# Editing a nanobody against a Deinococcus phosphatase

The target is a probable 2-phosphosulfolactate phosphatase from Deinococcus.

Target sequence: MKLRVDLLPHGNYSDTVLVIDVLRATTTAVTYLERGAESLLLTSSPDVALSLKWQPGVHDDAGEAVRNEQYLLGGERGGLAIPGFDFGNSPQEASQQNFTGKTIIMNTTNGTAAAHIAAQSGSRVLLASLTNAHAAARRAKALAVEEIAIVCAGTDGRVGLEDVYAAGVIAEYLLALGELSVDDGARIALTLRRSAGNPLEALSSSQHGQTLEKLGLGEDVRYAAQVSESTLVPVMSEVQDIEGALRFVAAT

Starting nanobody, numbered sequentially along the chain: QVQLVESGGGSVQAGGSLRLSCAASGVTSSITGMGWFRQAPGKQREFVAAIRVADGETYYADSVKGRFTITRDNAKNTMYLQMDSLKPEDTAVYYCNAQTKLPNGWFQHYWGQGTQVTVSS

Modelled complex:
């Protein structure tokens, strides 16, 4: 069994992938499902997301049309809410809501793009953060046949310290579960994990963490730094019935 | 309590131009974003363009990129849609949208009554 860590989402994947965008997309995705969302739709663009809200014709597994009132739009650009969306991308704010019976349509700057890249070659895609780190590691180990890939979203094509730190935490959990051969990306992530101290310190010192603080979203940095408080893992569904969107559902 | 009034709709030949306006009144200081949606006969309402108030960042549907330009005059609380190189497919009722952020993190949306745009071939 191999463990691979890609510091940016540029690879091809055919086995099991853990996608990380710890500030904030994958942390928020876990939180939506924790708060009762039925499923998530990670979209390729804001226009795909907006079009789904305003178009009938999305069908469930029984062939029934999914009504627009069951859809909520969540997302951001530059750390702030996209106009026309129902909710931004704050996991702390999401943690205070009830999403029972809702499907959350998501579009974010980096995390939703990374999920689409991860899925394009037929892999099993899971969403991981610090908040579900142990559960995500256990699920990936159970699903993988030959390779587990941890794929960091980065920020606008650049490596994010916060994502690599979270990858290191998850890599530690994976190594504790069994013997894995590691690549250099995994070695880098593990080294960063050991040197960065605690999770809050690592996230707060990152460039993206500093940007969120300047935007008044520092509570999201603190929220995302919580380790393994959730047992919930968003898993890419076998049912993918919407062009330009990836459906994720909860697994425990 | 935000009221939106659209204007500038009308009939134009294909290849022509129109400029839509949306004037916001009421509690406008809480508006965080504005946008345009359209609905053609027998079709669903679709996204056209949006602008974020805080930094002026803009978003466009693929079908209008390069032809339409959204702008906002902060002093007048008025948003504009410049529509160039119009096609018969652009024929629709155009709706102005504004959003405000509620304390619980949700956004509340306000809609205008719509203005008709007709593009003849």
């Amino acid at each position: 069994m191999k463990l691979r860590v890609d510091l940016l989402p540029h690879g091809n994947y055919s086995d099991t992938v853990l996608v990380i965008d710890v500030l904030r997309a994958t942390t928020t995705a876990v939180t939506y499902l924790e708060r009762g969302a039925e499923s998530l739709l990670l979209t390729s663009s804001p226009d795909v997301a907006l079009s789904l809200k305003w178009q009938p014709g999305v069908h469930d597994d029984a062939g029934e049309a999914v009504r627009n009132e069951q859809y909520l739009l969540g997302g951001e650009r530059g750390g702030l809410a996209i106009p026309g969306f129902d909710f931004g991308n704050s996991p702390q704010e999401a943690s205070q809501q009830n999403f029972t019976g809702k499907t959350i349509i998501m579009n974010t700057t980096n995390g939703t793009a990374a999920a689409h890249i991860a899925a394009q070659s037929g892999s099993r895609v899971l969403l991981a953060s610090l908040t579900n780190a142990h559960a995500a590691a256990r699920r990936a180990k159970a699903l993988a046949v030959e390779e587990i890939a941890i794929v960091c979203a980065g920020t606008d094509g650049r490596v994010g310290l916060e994502d690599v730190y979270a990858a290191g935490v998850i890599a530690e959990y994976l190594l504790a579960l069994g013997e894995l051969s590691v690549d250099d990306g995994a070695r880098i992530a593990l080294t960063l994990r050991r040197s960065a101290g605690n999770p809050l310190e690592a996230l707060s010192s990152s460039q993206h963490g500093q940007t969120l603080e300047k935007l008044g979203l520092g509570e999201d940095v603190r929220y995302a730094a919580q380790v393994s408080e959730s047992t919930l893992v968003p898993v890419m569904s076998e049912v993918q019935d919407i062009e330009g969107a990836l459906r994720f559902v909860a697994a425990t | 309590q935000v009221q939106l009034v659209e204007s500038g709709g009308g009939s134009v030949q294909a290849g022509g131009s129109l400029r839509l306006s949306c004037a916001a009144s009421g509690v406008t200081s809480s508006i965080t974003g504005m946008g345009w949606f359209r609905q053609a006969p027998g079709k669903q309402r679709e996204f056209v363009a949006a602008i974020r108030v805080a930094d002026g960042e803009t978003y466009y549907a693929d079908s209008v990129k390069g032809r339409f330009t959204i702008t906002r005059d902060n002093a007048k609380n008025t948003m504009y849609l410049q529509m160039d190189s119009l096609k018969p497919e652009d024929t629709a009722v155009y709706y102005c949208n504004a959003q405000t952020k509620l304390p619980n993190g949700w956004f509340q949306h306000y809609w205008g009554q719509g203005t008709q745009v007709t593009v003849s071939s």

The structures and binding changes described here are computed predictions, not laboratory observations.

## G105E

G105, in the binder's CDR3 loop, grazes target D86, F87, G88 and E93. Is predicted binding lower or higher after G105E? Much lower.

The variant cannot be placed reliably on the target. The likely cause is repulsion between the new glutamate and the target's acidic D86 and E93.

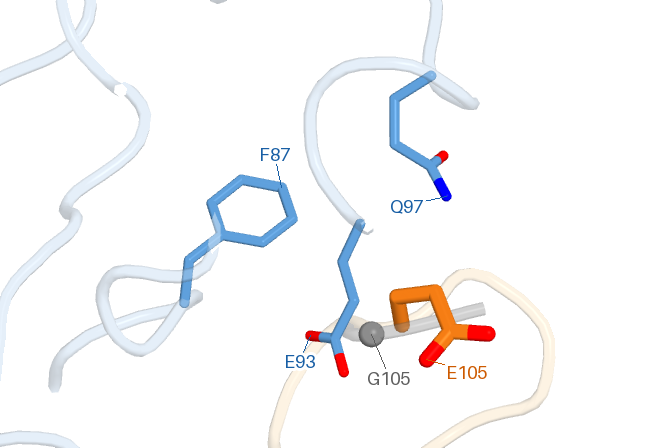
G105E beside target F87, E93 and Q97, with the old side chain gray, the new one orange and target residues blue. In every panel, a dashed line is a polar contact in that particular model; only those that persist from model to model count as bonds in the text.

## M34Q/Y59T

In CDR1, M34 just reaches target P83, while Y59 in CDR2 rests against target R77 and P83. Is M34Q/Y59T harmful or helpful? Very harmful, according to the prediction.

No dependable complex emerges. Threonine may be too short to replace the tyrosine ring, or glutamine may disturb a normally buried position.

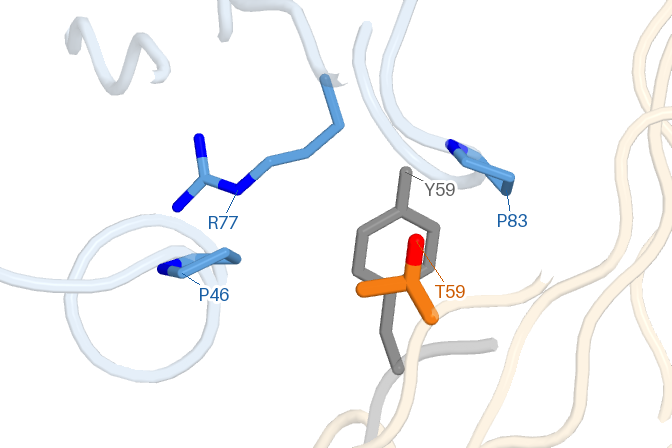
Y59T near target P46, R77 and P83.

## Y59D/F107L

This variant changes binder Y59 along with CDR3's F107, which lies against target A81, D86 and F87 and shares a backbone hydrogen bond with D86. The computed verdict on Y59D/F107L? Detrimental.

The binding geometry is uncertain. Removing two aromatic rings plausibly costs packing, but neither edit can take the blame alone.

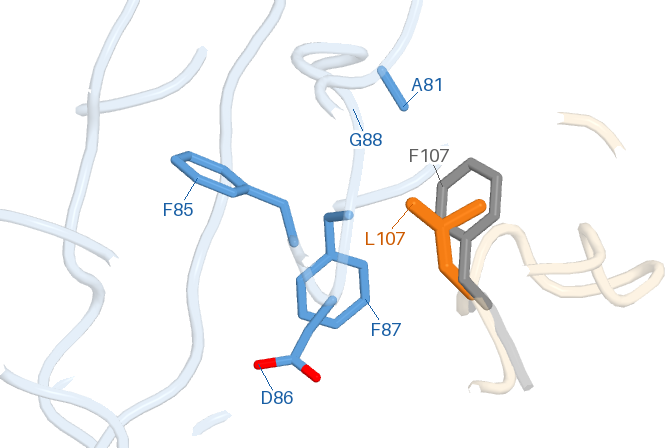
F107L with target A81, F85, D86, F87 and G88.

## R52Q/W106R/F107N/Q108E

Binder R52 contacts target L80 and P83 and hydrogen-bonds to the R77 backbone. Binder W106, next to F107, nestles among target L72, D86, F87 and F99 and hydrogen-bonds to Q97. Binder Q108 has no lasting contact. How does R52Q/W106R/F107N/Q108E change affinity? It is predicted to lower it sharply.

The variant finds no convincing placement, probably because polar side chains are poor substitutes for two rings covering a partly hydrophobic surface.

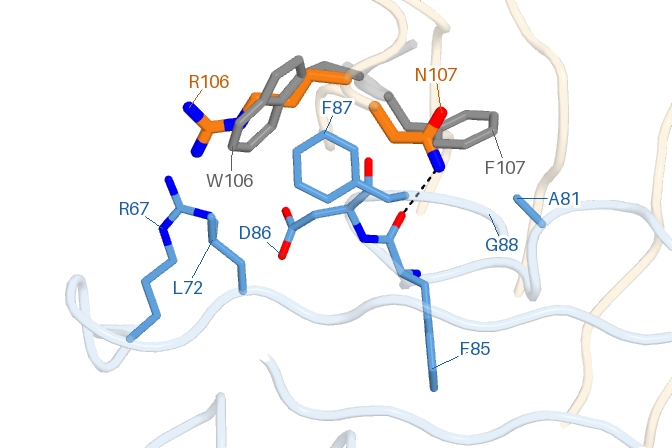
W106R and F107N among target residues including L72, A81, D86 and F87.

## R52W/H109L

Here binder R52 changes together with H109, which sits against target G84 and hydrogen-bonds to the F85 backbone. Would R52W/H109L bind less well than the best design so far? Yes, far less well in the prediction.

There is no trustworthy structure to inspect. Leucine's side chain cannot hydrogen-bond, and tryptophan may crowd the target loop, so either could be responsible.

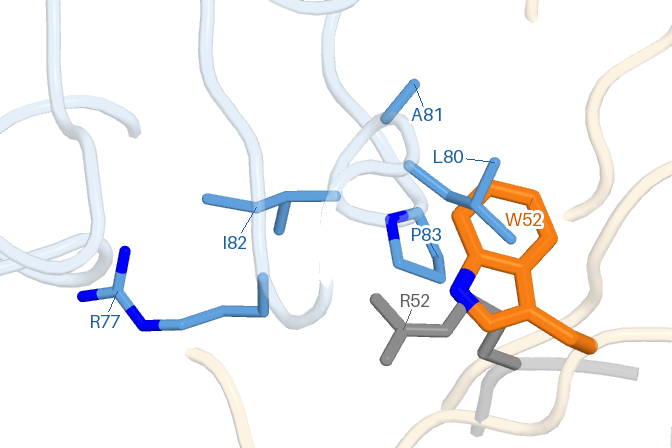
R52W beside target R77, L80, A81, I82 and P83.

## F107I/H109R

Binder F107 and H109 together hold the target stretch from G84 to F87. Is F107I/H109R likely to harm binding? Yes, the expected harm is large.

The complex is again unresolved. Branched isoleucine and long, charged arginine may fit poorly where two flat rings lay.

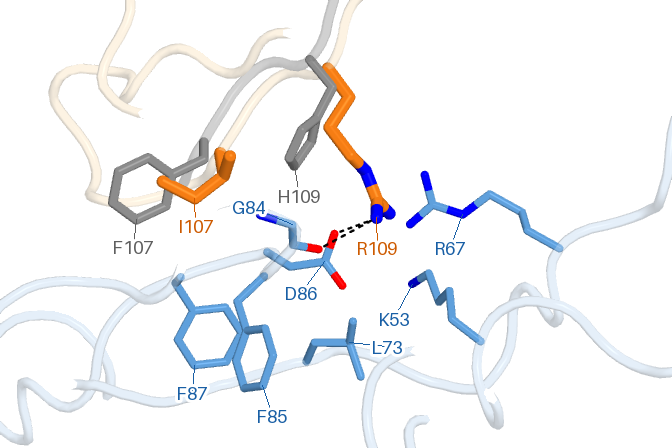
F107I and H109R with target residues including G84, F85, D86 and F87.

## G33K

G33 in CDR1 makes only glancing contact with target P83. Is modelled binding lower or higher after G33K? Far lower, so the starting design remains the best design so far.

The variant has no reliable docking position. Glycine probably leaves room for the target loop that lysine would take away.

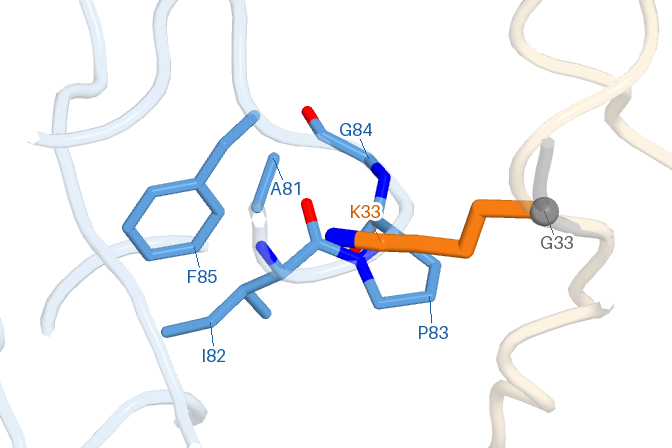
G33K laid onto the earlier design's pose, with target A81, I82, P83, G84 and F85.

## R52Q/A54L/D55E/N104T

In CDR2, R52 meets target R77, L80 and P83, A54 brushes L80, and D55 has no regular partner. In CDR3, the N104 backbone hydrogen-bonds to target Q97. Is R52Q/A54L/D55E/N104T harmful or helpful? Helpful, the prediction says, and all four edits carry forward.

Binder Q52 keeps target L80 and P83 and now hydrogen-bonds to the backbone of A81 instead of R77. Binder L54 and E55 both lean on target L80, while T104 retains the bond to target Q97. Elsewhere, binder F47 gains target W54, binder Y59 trades target R77 for L50, and the binder's Y60 backbone bonds to target D47. Fuller cover of hydrophobic L80 may explain the gain, though no edit is isolated.

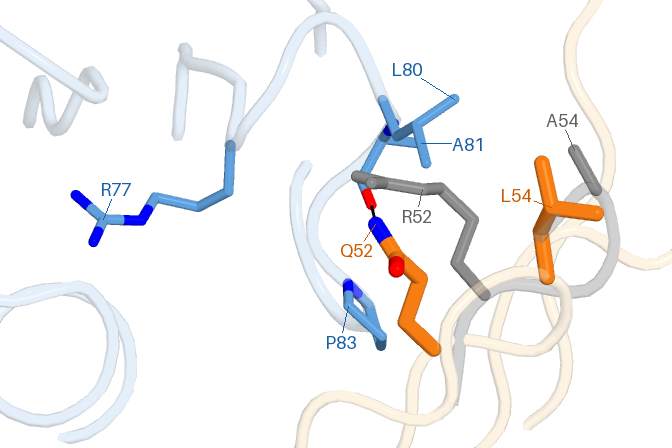
R52Q and A54L around target R77, L80, A81 and P83.

## Q99M

Q99 in CDR3 contacts target P83 and hydrogen-bonds to the backbone of I82 and G84. The predicted verdict on Q99M? Beneficial, and the edit stays.

Methionine gives up those hydrogen bonds but remains against target P83. A flexible, nonpolar side chain presumably suits the proline ring and costs less to remove from water than an amide.

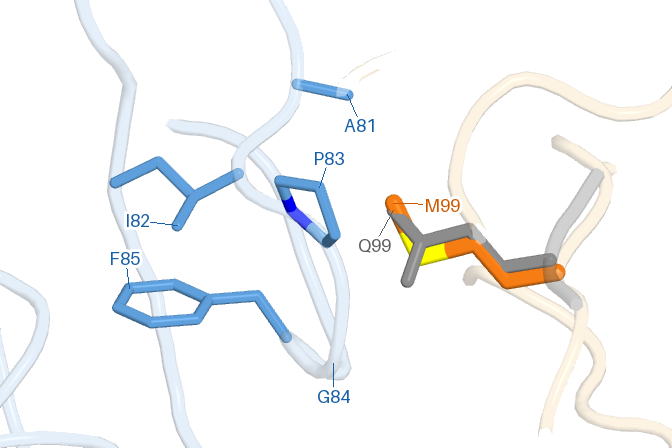
Q99M next to target A81, I82, P83, G84 and F85.

## K101P/G105L

Binder K101 forms a salt bridge with target E93, and binder G105 skims the surface nearby. How does K101P/G105L change affinity? It is expected to raise it, making this the best design so far.

P101 makes no steady contact, but L105 spreads across target F87, E93, A94, Q97 and F99. Binder M99 picks up target I82, while binder W106 loses target F99. The leucine's packing may outweigh the lost salt bridge, or proline may stiffen CDR3 in a useful shape.

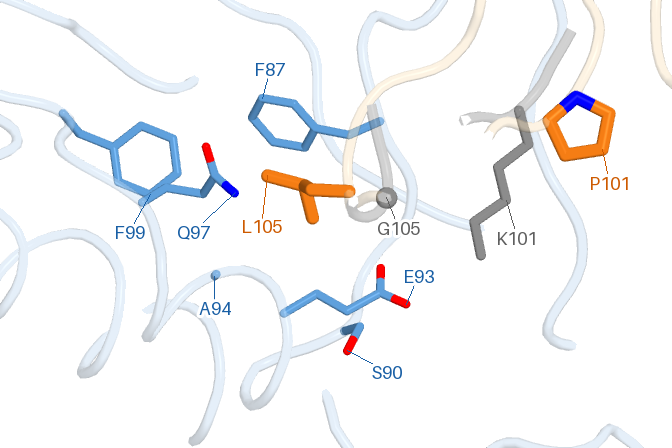
K101P and G105L with target F87, S90, E93, A94, Q97 and F99.

## T32V/L105G

T32 in CDR1 lightly touches target A81, and binder L105 covers the patch just described. Would T32V/L105G bind less well than the best design so far? No, it is predicted to bind better, and both edits are kept.

V32 still only grazes target A81, and G105 returns to its faint contacts. Binder M99 trades target I82 for G84, and binder E46 loses target P56. These contacts do not explain the gain. The leucine is evidently dispensable here, which hints that K101P helped in the previous variant.

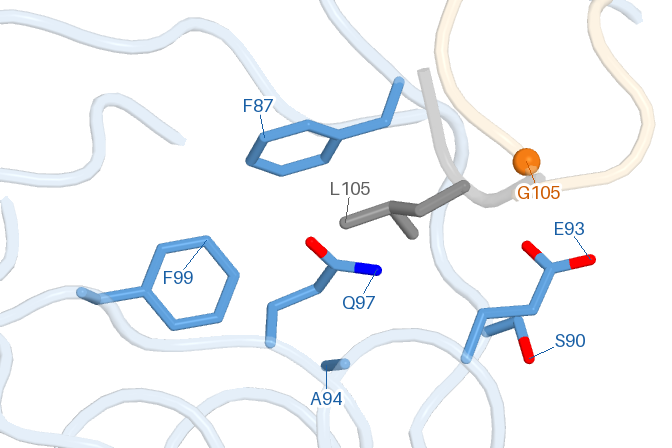
L105G facing target F87, S90, E93, A94, Q97 and F99.

## L54G/Y59S/G105K/F107L

Binder L54 covers target L80, and binder Y59 now spans target P46, D47, I82 and P83. Binder G105 and F107 sit by target D86 and F87. Is L54G/Y59S/G105K/F107L likely to be harmful? Yes, predicted binding falls steeply, and the edits are dropped.

No credible arrangement emerges. Three contacting side chains shrink at once, which probably removes too much packing, and the lysine's own effect is unknown.

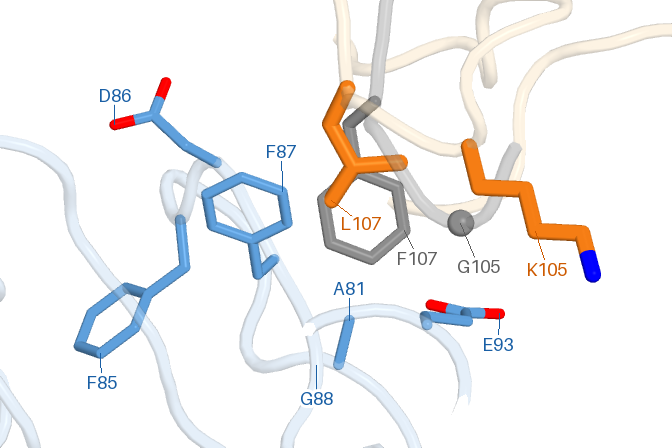
G105K and F107L near target A81, F85, D86, F87, G88 and E93.

## L54K

Binder L54 has target L80 as its partner. Is computed binding lower or higher after L54K? Lower, so leucine stays.

Lysine still lies against target L80. The contact survives, but a charged side chain is probably a poorer match for that hydrophobic spot.

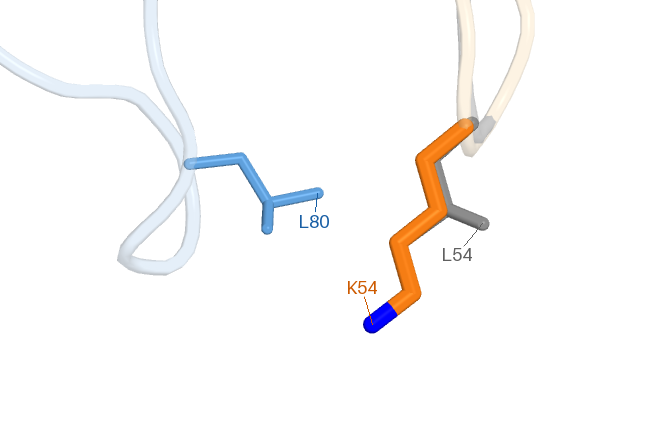
L54K beside target L80.

## I51V/Y59F/T104K/F107S

Binder I51 grazes target P83, and binder T104 now only skims target E93 and Q97. The binder's Y59 and F107 rings keep their contacts around target P83 and D86, respectively. Is I51V/Y59F/T104K/F107S harmful or helpful? Strongly harmful in the prediction, and it is not kept.

V51 changes little, and K104 contacts target Q97, with a hydrogen bond from its backbone. F59 meets target R77 and P83 but leaves P46, D47 and I82. S107 keeps its contact and backbone bond with target D86 but loses A81 and F87. Binder L54 and E55 also release target L80, and binder F47 loses target W54. The missing ring at 107 is a plausible cause, though the shift around CDR2 may matter too.

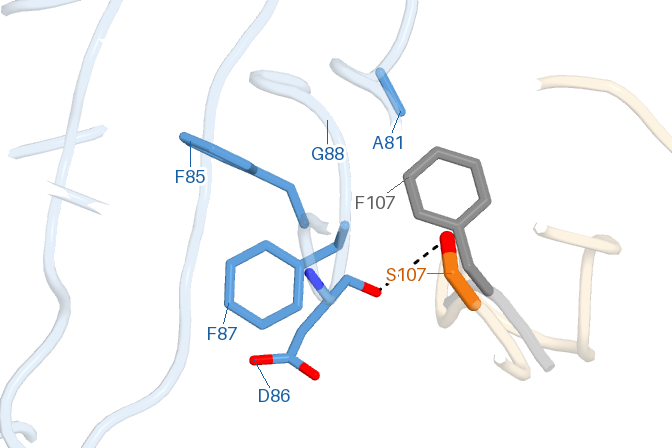
F107S with target A81, F85, D86, F87 and G88.

## The final design: T32V/R52Q/A54L/D55E/Q99M/K101P/N104T

The best design overall is the one reached with T32V/L105G. It is predicted to bind far better than the start, with a confidently modelled interface.

Final sequence: QVQLVESGGGSVQAGGSLRLSCAASGVTSSIVGMGWFRQAPGKQREFVAAIQVLEGETYYADSVKGRFTITRDNAKNTMYLQMDSLKPEDTAVYYCNAMTPLPTGWFQHYWGQGTQVTVSS

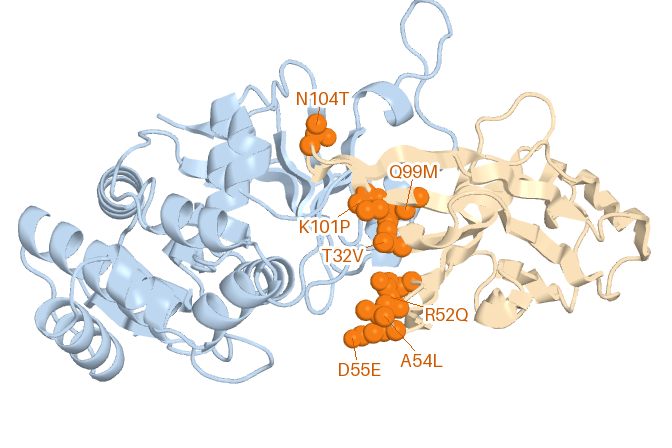
The final complex, with the target pale blue, the binder pale orange and side chains that differ from the start as orange spheres.

## What this target wants from a binder

The predictions favor a binder that wraps the target loop from L80 to F87 in mostly uncharged side chains. In CDR3, W106 covers target L72, D86, F87 and Q97, F107 pairs its backbone with target D86, and H109 bonds to the target's F85 backbone. These rings look worth keeping: every variant replacing one fares worse, although always alongside other edits.

Around target P83, the predictions prefer methionine to glutamine at binder position 99, and the best design places A50, Q52 and Y59 there too. Every variant replacing Y59 loses ground, again never as a lone edit. Against target L80, leucine does better than lysine at binder position 54. The nanobody's framework adds F37, R45, F47 and W111 around target W54, though no edit tests them.

The clearest things to avoid, by these predictions, are lysine in place of the binder's G33 and glutamate at binder position 105, near target D86 and E93. The salt bridge to target E93 appears expendable, while close nonpolar and aromatic packing appears to carry the interface.